Swapping residues in a minibinder against the spore protease YyaC

The target is the bacterial spore protease YyaC: MTELSIYNLNAVQRLATEIASCRDRRPPVYMCIGTDKVFSDSLGPRVGSLLNEQMATPDFVYGMVAANITAENLAACHDLIRRLHPDSQIIVIDAAVGTEDQIGSVQISDGGITPGAATNKNLPQVGDLGIVGIVAERGMADFYTPSSSKEKLVNRVATFIADAIVAAQKQTAGAMA

The starting minibinder is: MDEDLAESFAAVVEQIYYRYQRNGGDGEDALSLDEFIDIAVDVLEEHSDDPEDLVEFLRARLYR

Here is the predicted structure of the unmutated complex.
């Protein structure tokens, strides 16, 4: 498991390299999980919105601010995306919790993720590759903190992931076409 | 409550449609709106115990 932090100077390029190394021959599809209602859980939607606004590329990015993929629609959205993209690698972006020292770090997991593991262990594993941003300390209190400093942290992590995805895509866009 | 969830889910399905069409484009393999709706309805029926509201909101957003 690769873990890289927003505080590392070369972190964007290193994360991009790790994302690219976990890609297979299939074209990518990005599935951003989370809700706008809680700053920590808005990481995925914020990444999705950044990619939809920032990229002038024909990439498939699903889930964004105001159009959330959440626990309630997760299985249906995943199934729909699979049916639309049967030959694609689904790359899932989600928020996670960890230790205080891990806050601001991003982890890549091969084989997808089980979203919301801290709150509901019955959710299905989704995607083929996971990119999770650690935005809160383990336990429920910090995750639900509604402060502007939490929002700033979440925005920094979202930007870090989005920049890395863009950089990774430049590394692979011509090779797998 | 179901209607709020249905509207929220229809919004994300609409985003999926627009992004898919924009990037899947105007080629021979592009889905028509009717074809997309058929796939989405099949998915909603498999993943919801009461899909009628979801289907209604989805059609209303995409067939306006």
């Amino acid at each position: 498991m690769t873990e890289l932090s927003i505080y590392n100077l070369n972190a964007v390029q290193r994360l991009a390299t790790e994302i690219a190394s976990c890609r297979d021959r299939r074209p990518p599809v990005y599935m951003c999980i989370g809700t706008d209602k809680v700053f920590s859980d808005s990481l995925g939607p914020r990444v999705g919105s950044l990619l939809n606004e920032q990229m002038a590329t024909p990439d498939f990015v699903y889930g964004m601010v105001a159009a959330n993929i959440t626990a309630e629609n997760l299985a249906a959205c995943h199934d729909l995306i699979r049916r639309l993209h049967p030959d694609s690698q689904i790359i899932v972006i989600d928020a996670a919790v960890g230790t205080e020292d891990q806050i601001g770090s991003v982890q890549i997991s091969d084989g997808g993720i089980t979203p919301g593991a801290a709150t509901n262990k019955n959710l299905p594993q989704v995607g083929d590759l996971g990119i999770v941003g650690i935005v809160a300390e383990r336990g429920m209190a910090d995750f639900y903190t509604p402060s502007s400093s939490k929002e700033k942290l979440v925005n920094r992590v979202a930007t870090f992931i989005a920049d890395a995805i863009v950089a990774a895509q430049k590394q692979t866009a011509g090779a797998m076409a | 409550m179901d209607e709020d969830l249905a509207e929220s889910f229809a919004a994300v399905v609409e985003q999926i449609y627009y992004r898919y069409q924009r990037n899947g484009g105007d080629g021979e393999d592009a889905l028509s709106l009717d074809e997309f709706i058929d796939i989405a309805v099949d998915v909603l029926e498999e993943h919801s115990d009461d899909p009628e509201d979801l289907v209604e909101f989805l059609r209303a957003r995409l067939y306006r």

All structures and binding effects here come from computer prediction, not from measurements at the bench.

Round 1 tries R19L, which per the model probably leaves recognition of the target intact. Arginine at this spot in the binder's first helix hydrogen-bonds to target N52 and rests against Y62. Leucine keeps only the Y62 contact, and binder Q15 loses a hydrogen bond to the backbone of target V61. Neither bond seems essential, and the starting design remains the current lead.

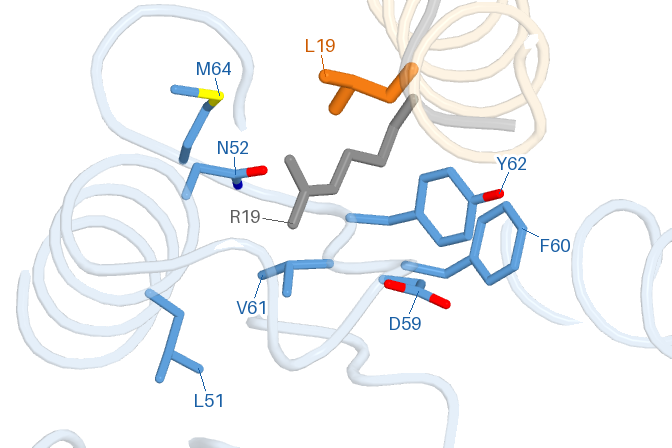
R19L near target N52 and Y62, with the old side chain gray, the new one orange and target residues blue. Throughout, dashed lines are the polar contacts of just the one model drawn; some don't hold up in repeat predictions, and the text doesn't count them.

Round 2 evaluates I16D, and this binder is predicted to bind more weakly than the current lead. I16, also in the first helix, fits against target Y62, L80 and I81. Aspartate touches target F60 and hydrogen-bonds to Y62, but lets go of L80 and I81. A charge is probably a poor match for so greasy a patch.

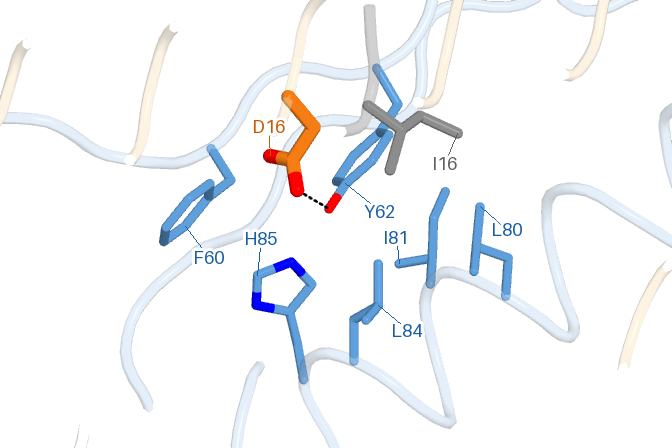
I16D among target F60, Y62, L80 and I81.

Round 3 is I16V, and predicted affinity goes down. Valine is hydrophobic but one carbon smaller, and it keeps target Y62 while losing L80 and I81. That suggests the position needs reach as well as greasiness, so isoleucine stays.

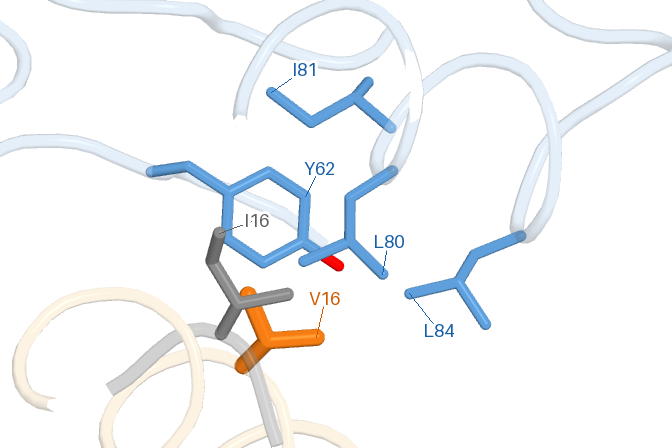
I16V with target Y62, L80 and I81.

In round 4, the model says G24N probably improves recognition. Glycine, late in the first helix, only grazes target F60, whereas asparagine has a side chain to lay against the ring. That added contact is the likely reason, and the G24N design becomes the current lead.

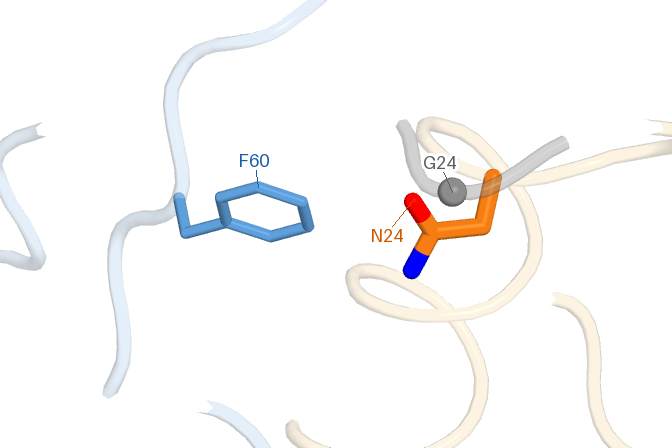
G24N beside target F60.

Round 5 tests F36Y in the second helix, giving a binder expected to hold about as tightly as the current lead. The ring keeps target L84 and adds L80, while binder R19 gains hydrogen bonds to target T57 and the P58 backbone. The extra contacts bring no clear benefit, and F36 stays.

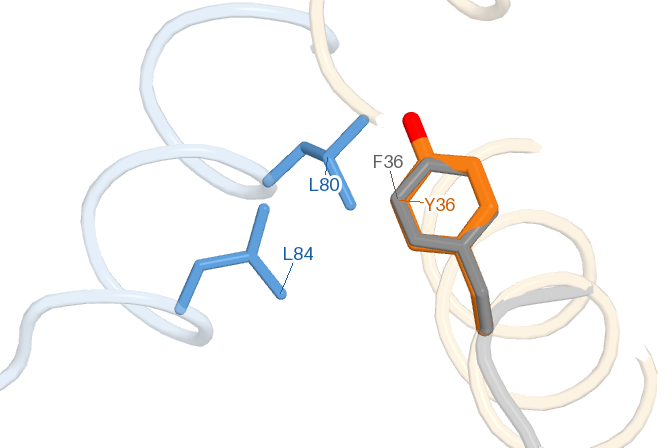
F36Y with target L80 and L84.

With N23G in round 6, computed affinity is up. N23, in the first helix, lies against target P58 and F60 and hydrogen-bonds to the D59 backbone. Glycine merely brushes F60, and binder V12 also loses target I69. The contacts don't explain the gain, though glycine may let the backbone turn more easily near the helix end. The current lead now carries N23G+G24N.

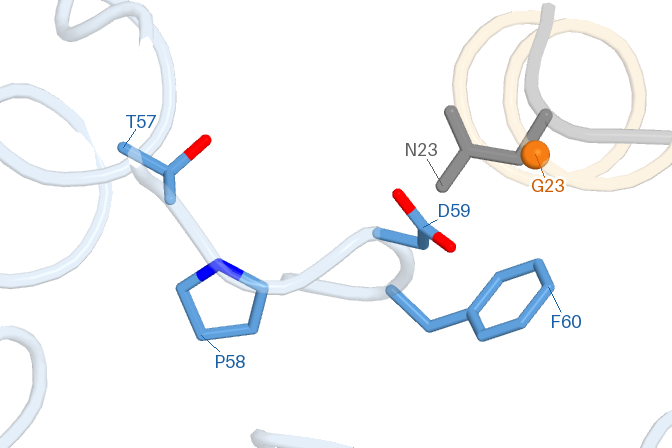
N23G next to target P58, D59 and F60.

Round 7 brings I39K, which the model suggests makes little difference to recognition. Isoleucine in the second helix leans on target R83, while lysine only skims L80, R83 and L84. The original contact seems to matter little, but the swap is not kept.

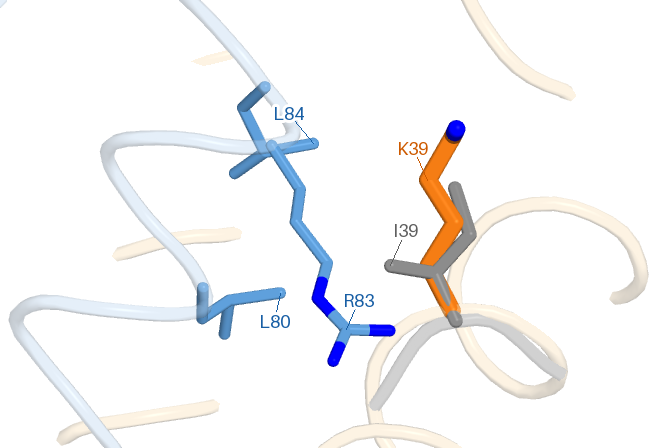
I39K near target L80, R83 and L84.

Round 8 looks at V43A, and modelled binding is about as strong as the current lead's. In the second helix, valine meets target A76, D79, L80 and R83, and alanine keeps all but A76. Binder A40 settles onto target L80, while binder E46 loses both its salt bridge to target R83 and its unfavorable closeness to D79. These changes may cancel out, and valine stays.

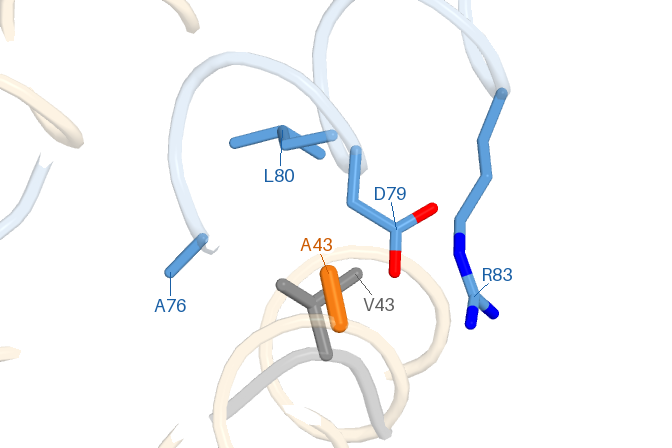
V43A with target A76, D79, L80 and R83.

For A40Q in round 9, predicted affinity falls. Both residues make only glancing contact with target L80 from the second helix, and binder F36 gains contact with that same leucine. The contacts offer no clear cause, and the swap is dropped.

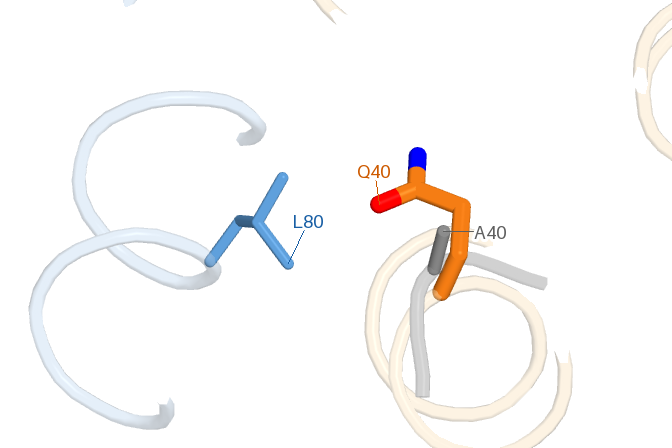
A40Q beside target L80.

Round 10 is V12W, which per the model probably impairs recognition severely. Valine in the first helix sits against target loop residues A67 and N68, but tryptophan lands on N73, A76 and C77 instead. Binder Q15 loses its hydrogen bonds to the target backbone at V61 and G63, and binder L5 comes off target E72. The big ring plausibly pushes the helix out of place, so V12 stays.

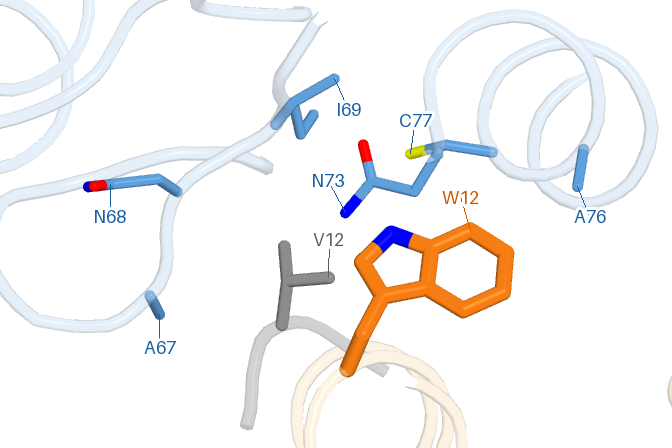
V12W among target A67, N68, N73, A76 and C77.

Round 11 evaluates F9T+E28P, and this binder is predicted to bind more strongly than the current lead. F9, in the first helix, covers target N73, A76 and C77, while threonine keeps only N73 and adds a hydrogen bond to it. Binder V12 and I16 pick up target I69 and I81, respectively. Binder position 28 is in a loop and makes no lasting target contact either way. The helix may seat better, or proline may stiffen the loop, but the credit can't be divided. Both swaps carry forward.

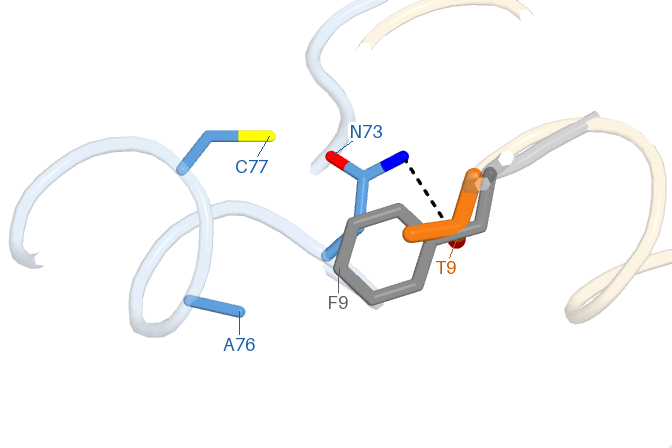
F9T with target N73, A76 and C77.

With V43Y in round 12, expected affinity is sharply down. The model can no longer place the binder reliably, so there are no new contacts to read. Since alanine is tolerated here, tyrosine is probably too large for valine's space against target A76, D79, L80 and R83. The swap is dropped.

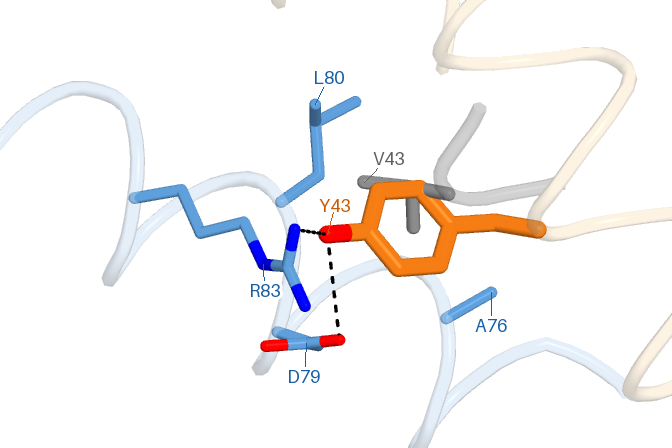
V43Y and target A76, D79, L80 and R83.

Round 13 combines Y20F+D50Y, and by the model's account recognition probably suffers badly. Phenylalanine in the first helix keeps tyrosine's contacts with target L84 and H85. Binder loop residue 50, previously without a stable partner on the target, now touches target A76, and binder T9 loses its hydrogen bond to target N73. The new tyrosine may disturb the fit, but this pair alone can't settle the blame. Neither swap is kept.

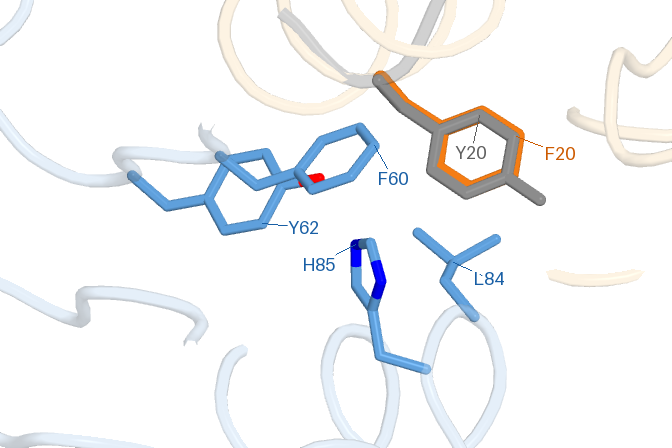
Y20F near target F60, Y62, L84 and H85.

Round 14 tests R19Q+Y20F, and predicted binding is on a par with the current lead, which stays. By now binder R19 hydrogen-bonds to target N52, T57 and the backbone of P58 and D59. Glutamine keeps the N52 bond and the Y62 contact and bonds to the V61 backbone, while binder R22 reaches the target backbone at N52 and M55, perhaps compensating. Binder F20 again holds target L84 and H85, which makes D50Y the likelier culprit in round 13.

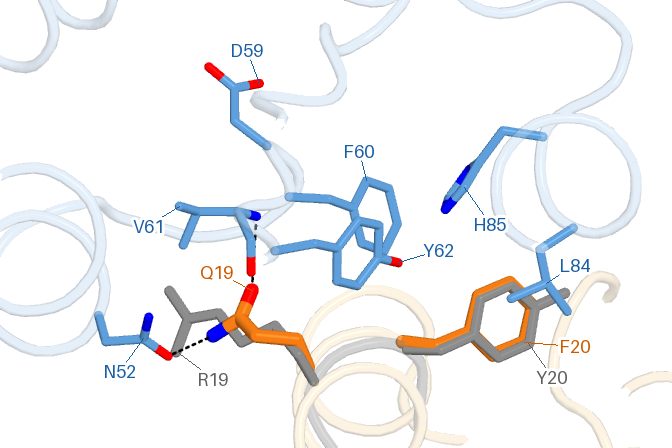
R19Q+Y20F with target N52, V61, Y62, L84 and H85.

For L5E in round 15, computed affinity is flat. Glutamate, early in the first helix, touches target E72 as leucine does, but puts like charges together, and binder I16 loses target I81. Water may soften the repulsion at this edge of the interface. L5 stays.

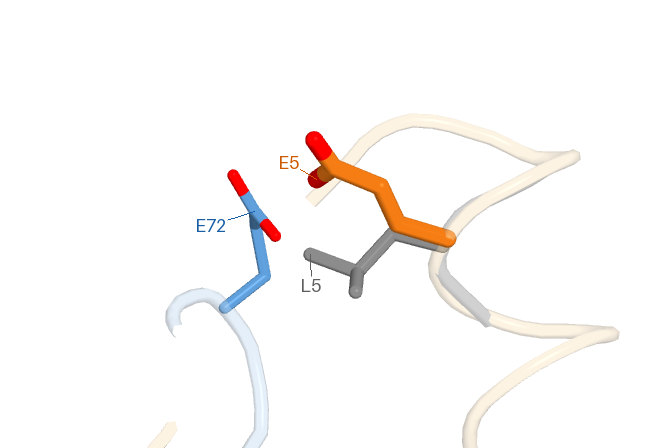
L5E beside target E72.

Round 16 tries R19N, which per the model probably preserves recognition. Asparagine gives up arginine's bonds to target T57, P58 and D59, but bonds to N52 and the V61 backbone and lies against F60, V61 and Y62. Binder V43 and H47 lose packing with target R83 and D79, respectively. Position 19 looks adaptable, and the current lead is unchanged.

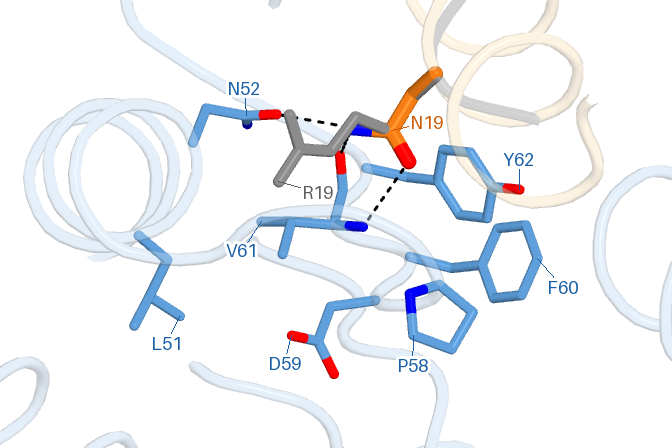
R19N among target N52, F60, V61 and Y62.

Round 17 evaluates Q15S, and this binder is expected to bind about as strongly as the current lead. From the first helix, glutamine hydrogen-bonds to the target backbone at V61 and G63 and rests on M64 and A67, whereas serine hardly reaches M64 and A67. Binder T9 and R19 also lose bonds to target N73 and D59, respectively, and binder V12 loses target I69. The contacts don't explain why this costs so little, and the swap is not kept.

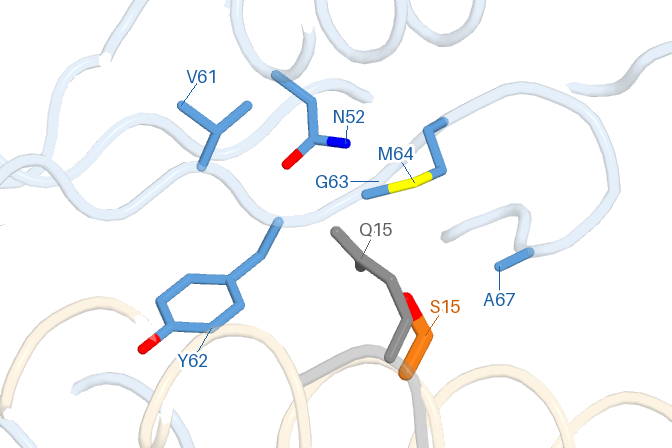
Q15S with target V61, G63, M64 and A67.

The best design overall is the one from round 11, carrying F9T+N23G+G24N+E28P, and it is predicted to bind far better than the start: MDEDLAESTAAVVEQIYYRYQRGNGDGPDALSLDEFIDIAVDVLEEHSDDPEDLVEFLRARLYR

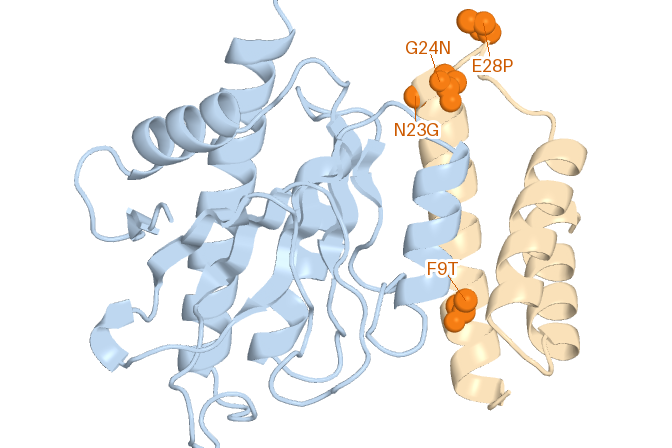
The final complex, with the target pale blue, the binder pale orange and side chains that differ from the start as orange spheres.

The predictions favor a binder whose two helices cover the target's hydrophobic surface around Y62, L80, I81 and L84 with closely sized side chains. Binder position 16 does best with isoleucine's reach and lack of charge, position 12 with a compact residue like valine against the target's A67 to I69 loop, and position 43 with valine or alanine. Aromatic rings at binder positions 20 and 36 sit against target L84, apparently with or without a hydroxyl. Near target F60, the model prefers glycine at binder position 23 and asparagine at 24. It also favors threonine at 9, facing target N73, together with proline at 28.

Binder positions 5, 15, 19 and 39 tolerate the swaps tried, so extra hydrogen bonds alone are a poor guide to predicted affinity. The predictions argue against shortening or charging position 16, against glutamine at 40 and, most strongly, against large aromatics at 12, at 43 and probably at 50.